The target is a bacterial iron-binding, ferritin-like antioxidant protein.

Target sequence: MHMDTGISTEDRAKIVDSLSTVLGDAFMLYLKTHNFHWNVTGPMFSTLHVMFEEQYTEQWNALDEIAERIRALGHFAPATSKRYVELSSIKEEPEVLSAKEMIRQLVEGNEILVRTMRQGVKVADDLDDFPTADMLTTRMEVHEKNAWMLRSFLEQGAGASQGDASSD

Starting minibinder sequence: SEELERLLRAYNRYVELSEEYLEQGDWKEAASYGKKARMAYIDYIMEPGAGGREPMLARLKALRARLEAAR

The two are predicted to dock like this:
């Protein structure tokens, strides 16, 4: 028995290819954010530790939504670290970085994911897959907000709290 | 900014056209303008200083639900 939801087998495969790239980027951004939660140091530790945790937790929960959309389209989701690395444009960070550089890389990663998701929206809309397009539009808004919040730390200066603590 | 205002006007007009074609029973045209509305929304939220997004997103979701029901 085949699926008959108004999207052809060929078109579902095109959407799944796009969603698989989205899933790869989403996983790699999640992993990087979790890494930075563990490894951040410096005067902004308390704030960044919590913010990175909130962001990676939300990102981790969202992976299921993306993967299950692939399943709903009749395909198995990519589900191995090797495949995620191959699919993603977001590079792993093997070194322990300053808090400022961690923030810069997360801004970059969120922006990469927004661009990948924008392409996925175009593919899904062109093929009348409105549920996929709607899901990705919602995800884009989250990651754009994350990038904005992260950029705000760079504009305020990483040492604002440290400066106050050391000024007496 | 002028760009934010232009994108908001385009978004509103595309949503209106999609709804008008739904009332006429023209699903294909309604869906076409629904796609344009979403793309205008995406362009809008990518502009610096974009506010008021929650009502726009809610309106898009409502439009999508109507499009699915009318398919």
């Amino acid at each position: 028995m085949h699926m008959d939801t108004g999207i052809s087998t060929e078109d579902r495969a095109k959407i799944v290819d796009s969603l698989s790239t989205v899933l790869g980027d989403a996983f790699m951004l999640y992993l990087k954010t979790h890494n930075f939660h563990w490894n951040v140091t410096g005067p902004m530790f308390s704030t960044l530790h919590v913010m990175f945790e909130e962001q990676y937790t939300e990102q981790w929960n969202a992976l299921d939504e993306i993967a299950e959309r692939i399943r709903a389209l009749g395909h198995f989701a990519p589900a191995t670290s090797k495949r995620y690395v191959e699919l993603s444009s977001i590079k792993e960070e093997p070194e322990v970085l300053s808090a400022k550089e961690m923030i810069r890389q997360l801004v970059e990663g969120n922006e990469i994911l927004v661009r990948t998701m924008r392409q996925g929206v175009k593919v899904a809309d062109d093929l009348d897959d409105f549920p996929t397009a709607d899901m990705l539009t919602t995800r884009m808004e989250v990651h754009e907000k994350n990038a904005w919040m992260l950029r705000s730390f760079l504009e305020q200066g990483a040492g604002a709290s440290q400066g106050d603590a050391s000024s007496d | 900014s002028e760009e934010l205002e232009r994108l908001l006007r385009a978004y509103n007009r595309y949503v209106e056209l999609s709804e008008e074609y739904l009332e006429q029973g023209d699903w294909k045209e309604a869906a076409s303008y629904g796609k344009k509305a979403r793309m205008a929304y995406i362009d809008y939220i990518m502009e610096p200083g974009a506010g008021g997004r929650e009502p726009m997103l809610a309106r898009l979701k409502a439009l999508r639900a109507r499009l699915e029901a009318a398919r």

Every structure and effect described here is a model's prediction, plausible but never measured.

## Round 1: Tyr41Phe

Tyr41 sits on the binder's second helix, and its contacts are unknown because the model cannot place the starting design reliably. Is Tyr41Phe predicted to make a stronger binder, a weaker one, or no difference?

A much stronger one. The binder now settles into place, with Phe41 against the target's Thr137. The swap removes only a hydroxyl, which suggests that this spot suits a nonpolar ring and that burying the hydroxyl is costly. This variant becomes the parent, the design that each new swap is made on and compared with.

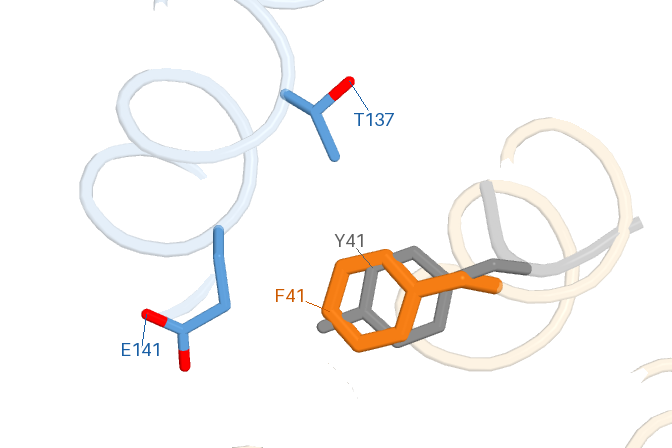
Tyr41Phe beside the target's Thr137 and Glu141, with the old side chain gray, the new one orange and target residues blue. Here and below, any dashes link polar atoms that lie close in one sampled model; some don't hold up in repeat predictions, and the text doesn't count them.

## Round 2: Arg53Met

Arg53, on the binder's third helix, lies against the target's Glu141 and forms a salt bridge with it. Is the Arg53Met variant expected to hold the target more tightly?

Seemingly not; its predicted grip loosens sharply. Met53 only grazes Glu141. Methionine is long and flexible but uncharged, so the lost salt bridge is the likely cause. Arg53 stays.

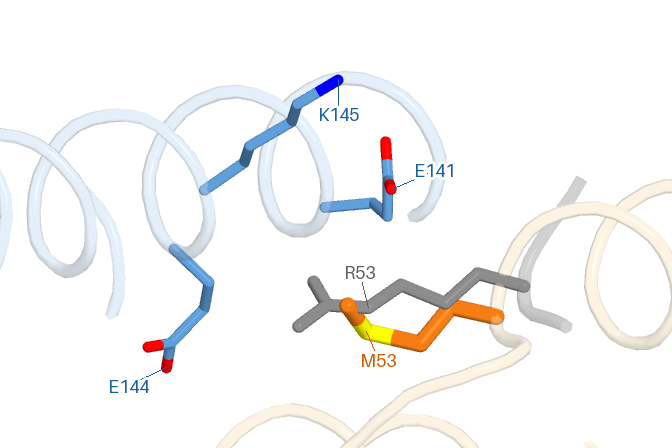
Arg53Met with the target's Glu141, Glu144 and Lys145.

## Round 3: Ala31Gly and Leu60Phe

On the binder's second helix, Ala31 rests against the target's Phe130, while on the third, Leu60 just brushes the target's Asp134. Do Ala31Gly and Leu60Phe together strengthen or weaken the modelled complex?

They strengthen it, and both pass into the parent. Gly31 has no lasting contact with the target, and Phe60 still only brushes Asp134.

The larger changes lie elsewhere. The binder's Arg38 gains a hydrogen bond to the backbone of the target's Ala133 and leans on Asp134, and the binder's Ile42 meets the target's Arg118. Meanwhile, the binder's Trp27, Lys35 and Met46 lose their packing with the target's Phe130, Asp125 and Glu144, respectively. The binder seems to sit a little differently, but this round cannot say which swap is responsible.

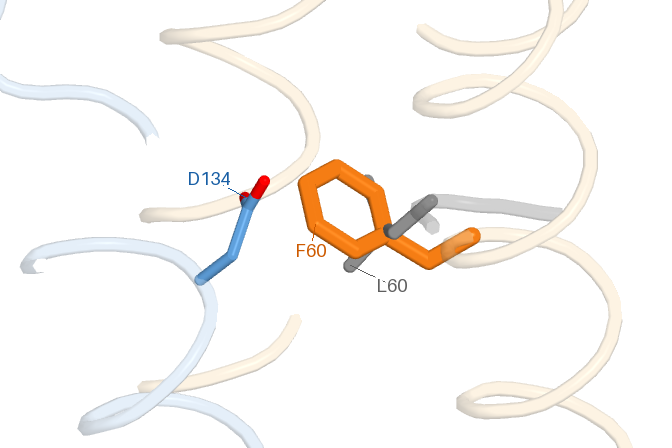
Leu60Phe beside the target's Asp134.

## Round 4: Arg64Leu

Arg64, further along the binder's third helix, lies across the target's Phe130 and Asp134 and forms a salt bridge with the aspartate. Does Arg64Leu gain or lose predicted affinity?

It loses a great deal, and the model can no longer settle on a binding position. Leucine might suit Phe130, but it offers nothing to a carboxylate, so arginine's ability to serve both neighbors probably matters. The parent keeps Arg64.

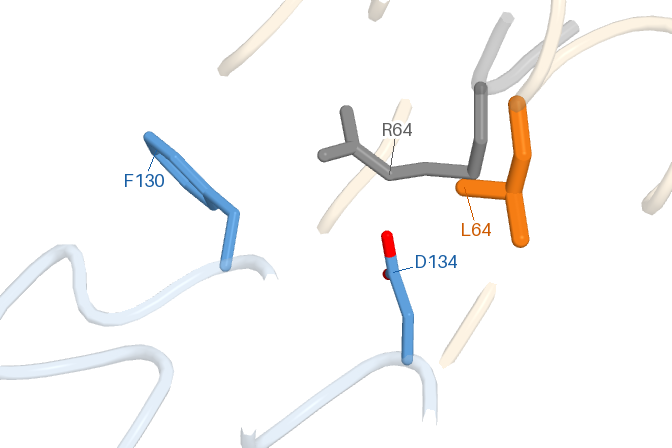
Arg64Leu with the target's Phe130 and Asp134.

## Round 5: Phe41Ser and Glu54Gln

The binder's Phe41 now rests on the target's Thr137 and Glu141, and Glu54, on the third helix, forms a salt bridge with the target's Lys145. Is the predicted effect of Phe41Ser with Glu54Gln enhancing, neutral or detrimental?

Strongly detrimental, leaving the binder's placement uncertain. Serine gives up the ring's nonpolar surface, and glutamine gives up the charge that attracts Lys145. Either loss, or both, could explain the result. Neither swap is kept.

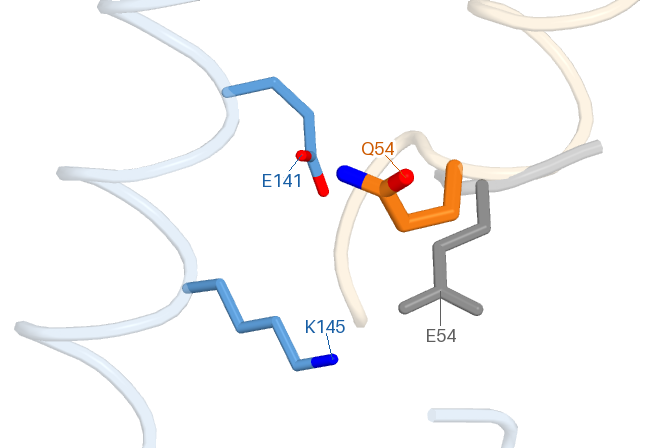
Glu54Gln, with the variant overlaid on the parent's pose, near the target's Glu141 and Lys145.

## Round 6: Arg64Ser

The binder's Arg64 still spans the target's Phe130 and Asp134, pairing with the latter's charge. In the model, does Arg64Ser tighten or loosen the complex?

It loosens it, though less than leucine does. Ser64 hydrogen-bonds to Asp134, and the binder's Lys35 and Glu68 come up against the target's Asp125 and Pro131, respectively. However, the binder's Arg38 loses its hydrogen bond to the target's Ala133 and its packing on Asp134, and Ile45 slips off the target's Glu144.

A small polar group seems to replace part of what arginine gives Asp134, which leucine cannot do, but it lacks the charge and reach. Arg64 remains.

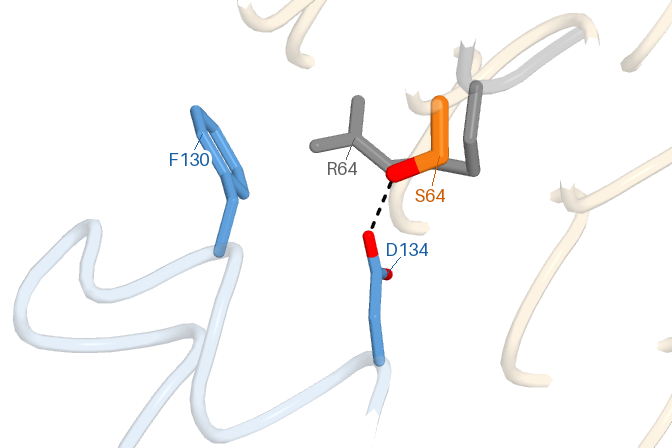
Arg64Ser with the target's Phe130 and Asp134.

## Round 7: Phe60Leu

The binder's Phe60 makes only glancing contact with the target's Asp134. With Gly31 left in place, is Phe60Leu predicted to give a stronger binder, a weaker one, or no change?

A much weaker one, so Phe60 stays. Leu60 makes no consistent contact with the target, and the binder's Arg38, Ile42 and Ile45 lose their packing with the target's Asp134, Arg118 and Glu144, respectively.

This isolates Phe60 as a helpful part of round 3. Its own contact is too faint to explain that, so the ring may work indirectly, bracing the binder's helices in a useful arrangement.

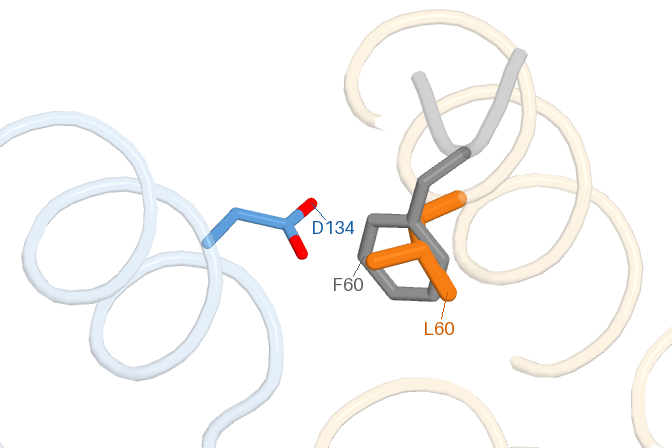
Phe60Leu beside the target's Asp134.

## Round 8: Ile45Ser

Ile45, on the binder's second helix, nestles among the target's Met140, Glu141 and Glu144. Should we expect the Ile45Ser variant to hold on more tightly?

Apparently not; the predicted grip is far looser, and no dependable binding position emerges. The glutamates make this patch look polar, but their carbon stems and Met140 offer a greasy surface that serine is probably too small and polar to cover. Ile45 is retained.

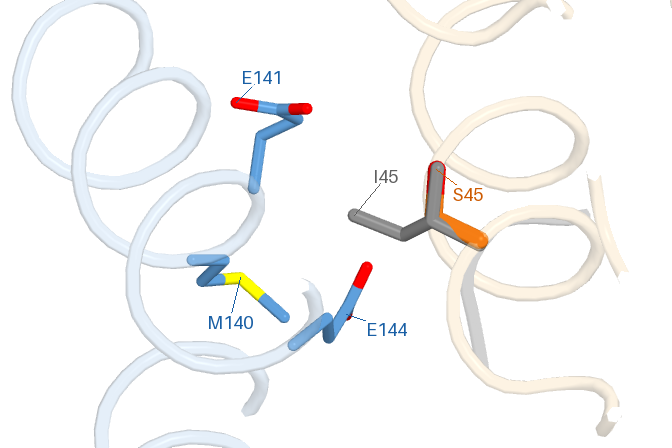
Ile45Ser among the target's Met140, Glu141 and Glu144.

## Round 9: Gly31Ala

Gly31, in the binder's second helix, has no regular partner on the target. Does Gly31Ala strengthen or weaken the predicted complex?

It strengthens it, and Ala31 joins Phe60 in the parent. Ala31 makes no lasting contact either, but the packing lost in round 3 returns: the binder's Trp27 with the target's Phe130, Lys35 with Asp125, and Met46 with Glu144.

Alanine favors a helix more than glycine does, so it plausibly steadies the stretch that carries these side chains. The gain in round 3 therefore seems to come from Phe60, despite the glycine.

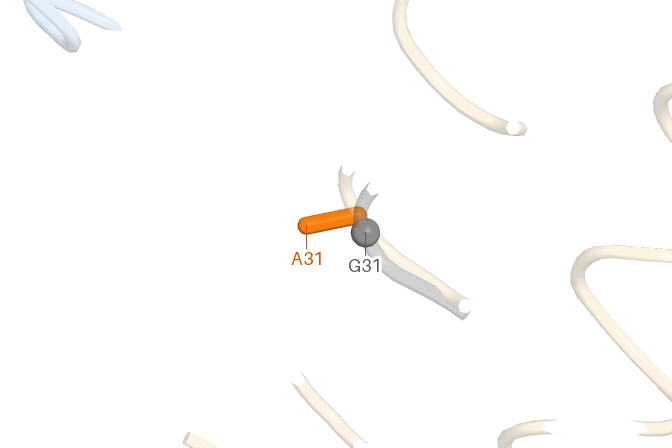
Gly31Ala, with no target residue close enough to draw.

## Round 10: Arg38Met

Arg38, on the binder's second helix, lies against the target's Asp125, Ala133, Asp134 and Thr137. It forms salt bridges with the aspartates and hydrogen-bonds to Thr137 and the backbone of Ala133. Is Arg38Met expected to gain or lose affinity?

It loses heavily in the prediction, and the binder has no clear placement. Methionine can mimic arginine's stem but not its charged, hydrogen-bonding tip, which probably anchors the binder in this acidic spot. Arg38 stays.

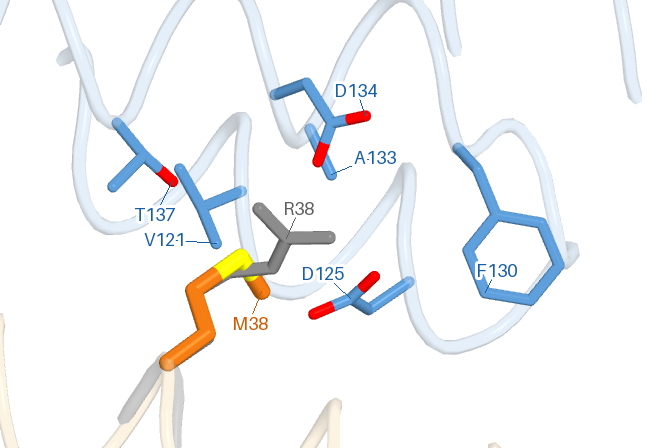
Arg38Met, with the variant overlaid on the parent's pose, among the target's Val121, Asp125, Phe130, Ala133, Asp134 and Thr137.

## Round 11: Phe60Tyr

The binder's Phe60 continues to skim the target's Asp134. Would Phe60Tyr be enhancing, neutral or detrimental for predicted affinity?

Detrimental, by a wide margin. Tyr60 does hydrogen-bond to Asp134, but the binder's Arg38 loses its hydrogen bonds to the target's Ala133 and Thr137, and Met46 leaves the target's Glu144. The added hydroxyl may disturb the arrangement around Arg38, costing more than its own bond is worth. Phe60 is kept, apparently offering more bulk than leucine without tyrosine's polar tip.

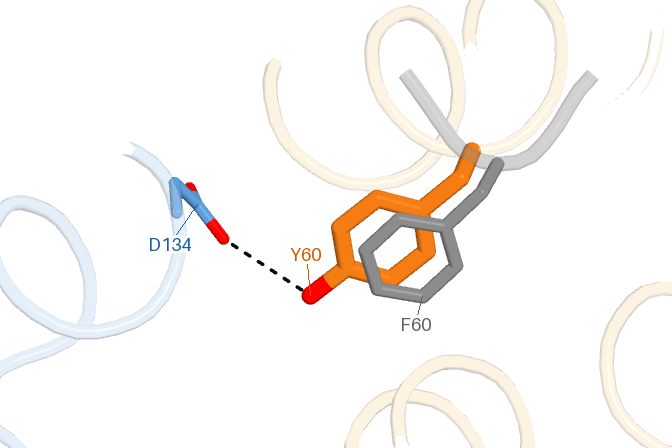
Phe60Tyr beside the target's Asp134.

## Round 12: Met39Phe

Met39, on the binder's second helix, leans on the target's Lys122. Does Met39Phe tighten or loosen the modelled complex?

It loosens it. Phe39 reaches the target's Val121 and Asp125 as well as Lys122, but the binder's Arg38 stops packing against Asp125, and Trp27 parts from the target's Phe130. The rigid ring may crowd its neighbors where flexible methionine can adapt. The parent keeps Met39.

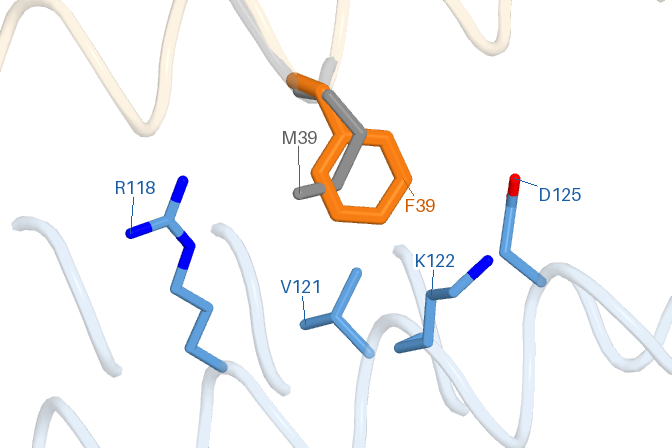
Met39Phe with the target's Arg118, Val121, Lys122 and Asp125.

## Round 13: Met46Tyr

Met46, late in the binder's second helix, fits against the target's Val114, Arg118 and Glu144. Does the model make Met46Tyr a stronger binder, a weaker one, or about the same?

A far weaker one. Tyr46 stays in touch with Glu144 but loses Val114 and Arg118. A flat, stiff ring probably cannot follow this surface as methionine's slender chain does, so Met46 remains.

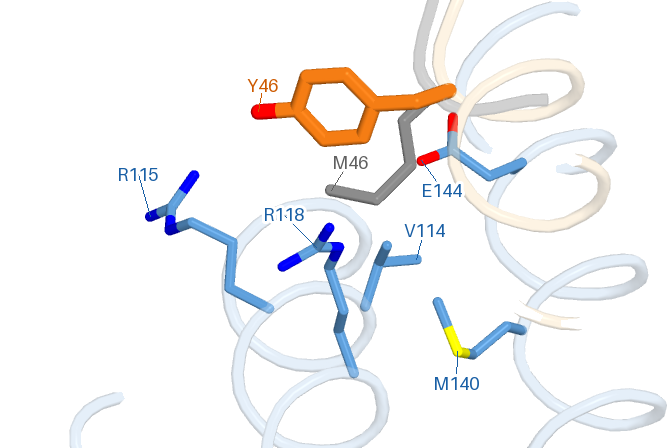
Met46Tyr with the target's Val114, Arg115, Arg118, Met140 and Glu144.

## Round 14: Ile45Tyr

The binder's Ile45 still sits among the target's Met140, Glu141 and Glu144. Is the Ile45Tyr variant predicted to hold the target more tightly?

Seemingly not; its modelled grip weakens greatly. Tyr45 keeps those neighbors and adds backbone hydrogen bonding with the target's Thr137 and Glu141. Yet the binder's Phe41 and Leu57 both lose Glu141, and Lys61 loses the target's Thr138.

The larger side chain may wedge the surfaces apart. With serine also faring poorly, the site appears to prefer something medium-sized and nonpolar, and Ile45 stays.

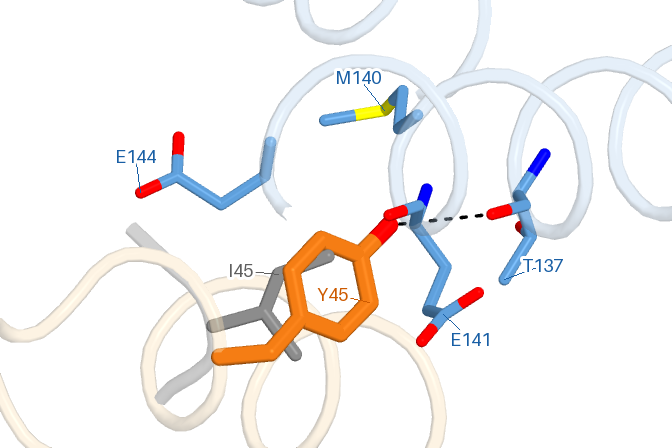
Ile45Tyr with the target's Thr137, Met140, Glu141 and Glu144.

## Round 15: Asp43Glu

Asp43, on the binder's second helix, forms a salt bridge with the target's Arg118. Does Asp43Glu strengthen or weaken the computed complex?

It weakens it. Glu43 makes the same salt bridge, so the contacts do not explain the drop. The longer side chain may simply give up more freedom to hold that position. Asp43 is retained.

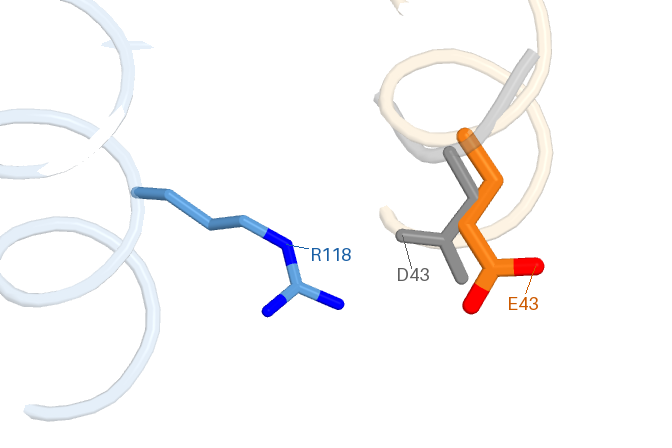
Asp43Glu beside the target's Arg118.

## Round 16: Lys61Ser

Lys61, on the binder's third helix, rests against the target's Thr138. Does Lys61Ser gain or lose predicted affinity?

It loses a lot. Ser61 has no sustained contact with the target and is probably too short to reach Thr138. Lysine forms no salt bridge with the target here, so its length may matter more than its charge. Lys61 stays.

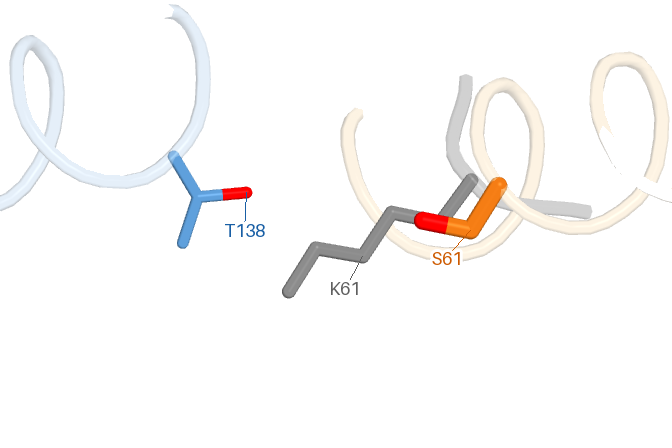
Lys61Ser beside the target's Thr138.

## What this target wants

The best design overall is the parent from round 9, which differs from the start only by Tyr41Phe and Leu60Phe. It is predicted to bind far better than the starting design, and the model places it with confidence.

Final sequence: SEELERLLRAYNRYVELSEEYLEQGDWKEAASYGKKARMAFIDYIMEPGAGGREPMLARFKALRARLEAAR

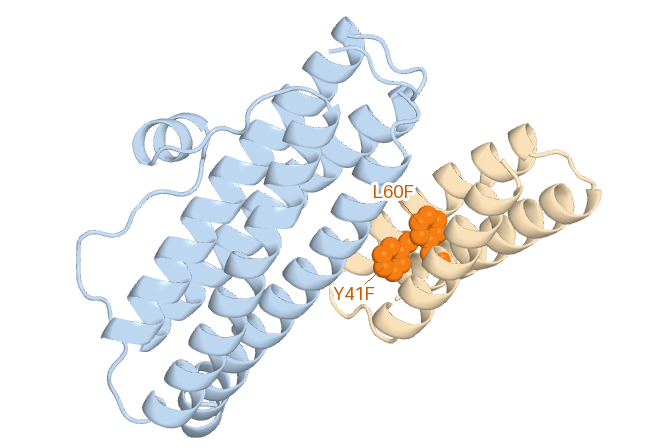
The final complex, with the target pale blue, the binder pale orange and the side chains that differ from the start as orange spheres.

The predictions favor a nonpolar strip on the binder's second helix, laid against a helical face of the target. That means phenylalanine at 41 for the target's Thr137 and Glu141, medium-sized isoleucine at 45 for the patch around Met140, and flexible methionines at 39 and 46 for Lys122 and for Val114, Arg118 and Glu144.

Around that strip, they favor matched charges. The binder's Arg38 engages the target's Asp125 and Asp134, Arg53 pairs with Glu141, and Arg64 serves both Asp134 and Phe130. The short Asp43 suits the target's Arg118, and the long Lys61 reaches Thr138. The binder's Glu54 also pairs with the target's Lys145, though it is never tested alone. Behind these contacts, the model prefers helix-friendly alanine at 31 and phenylalanine at 60, which hardly meet the target but seem to position the residues that do.

The predictions argue against neutralizing those arginines, shrinking 45 or 61 to serine, adding a hydroxyl to the rings at 41 or 60, and putting aromatic side chains at 39, 45 or 46. Several of these swaps win a new contact and still lower predicted affinity, apparently because of what they cost the rest of the interface.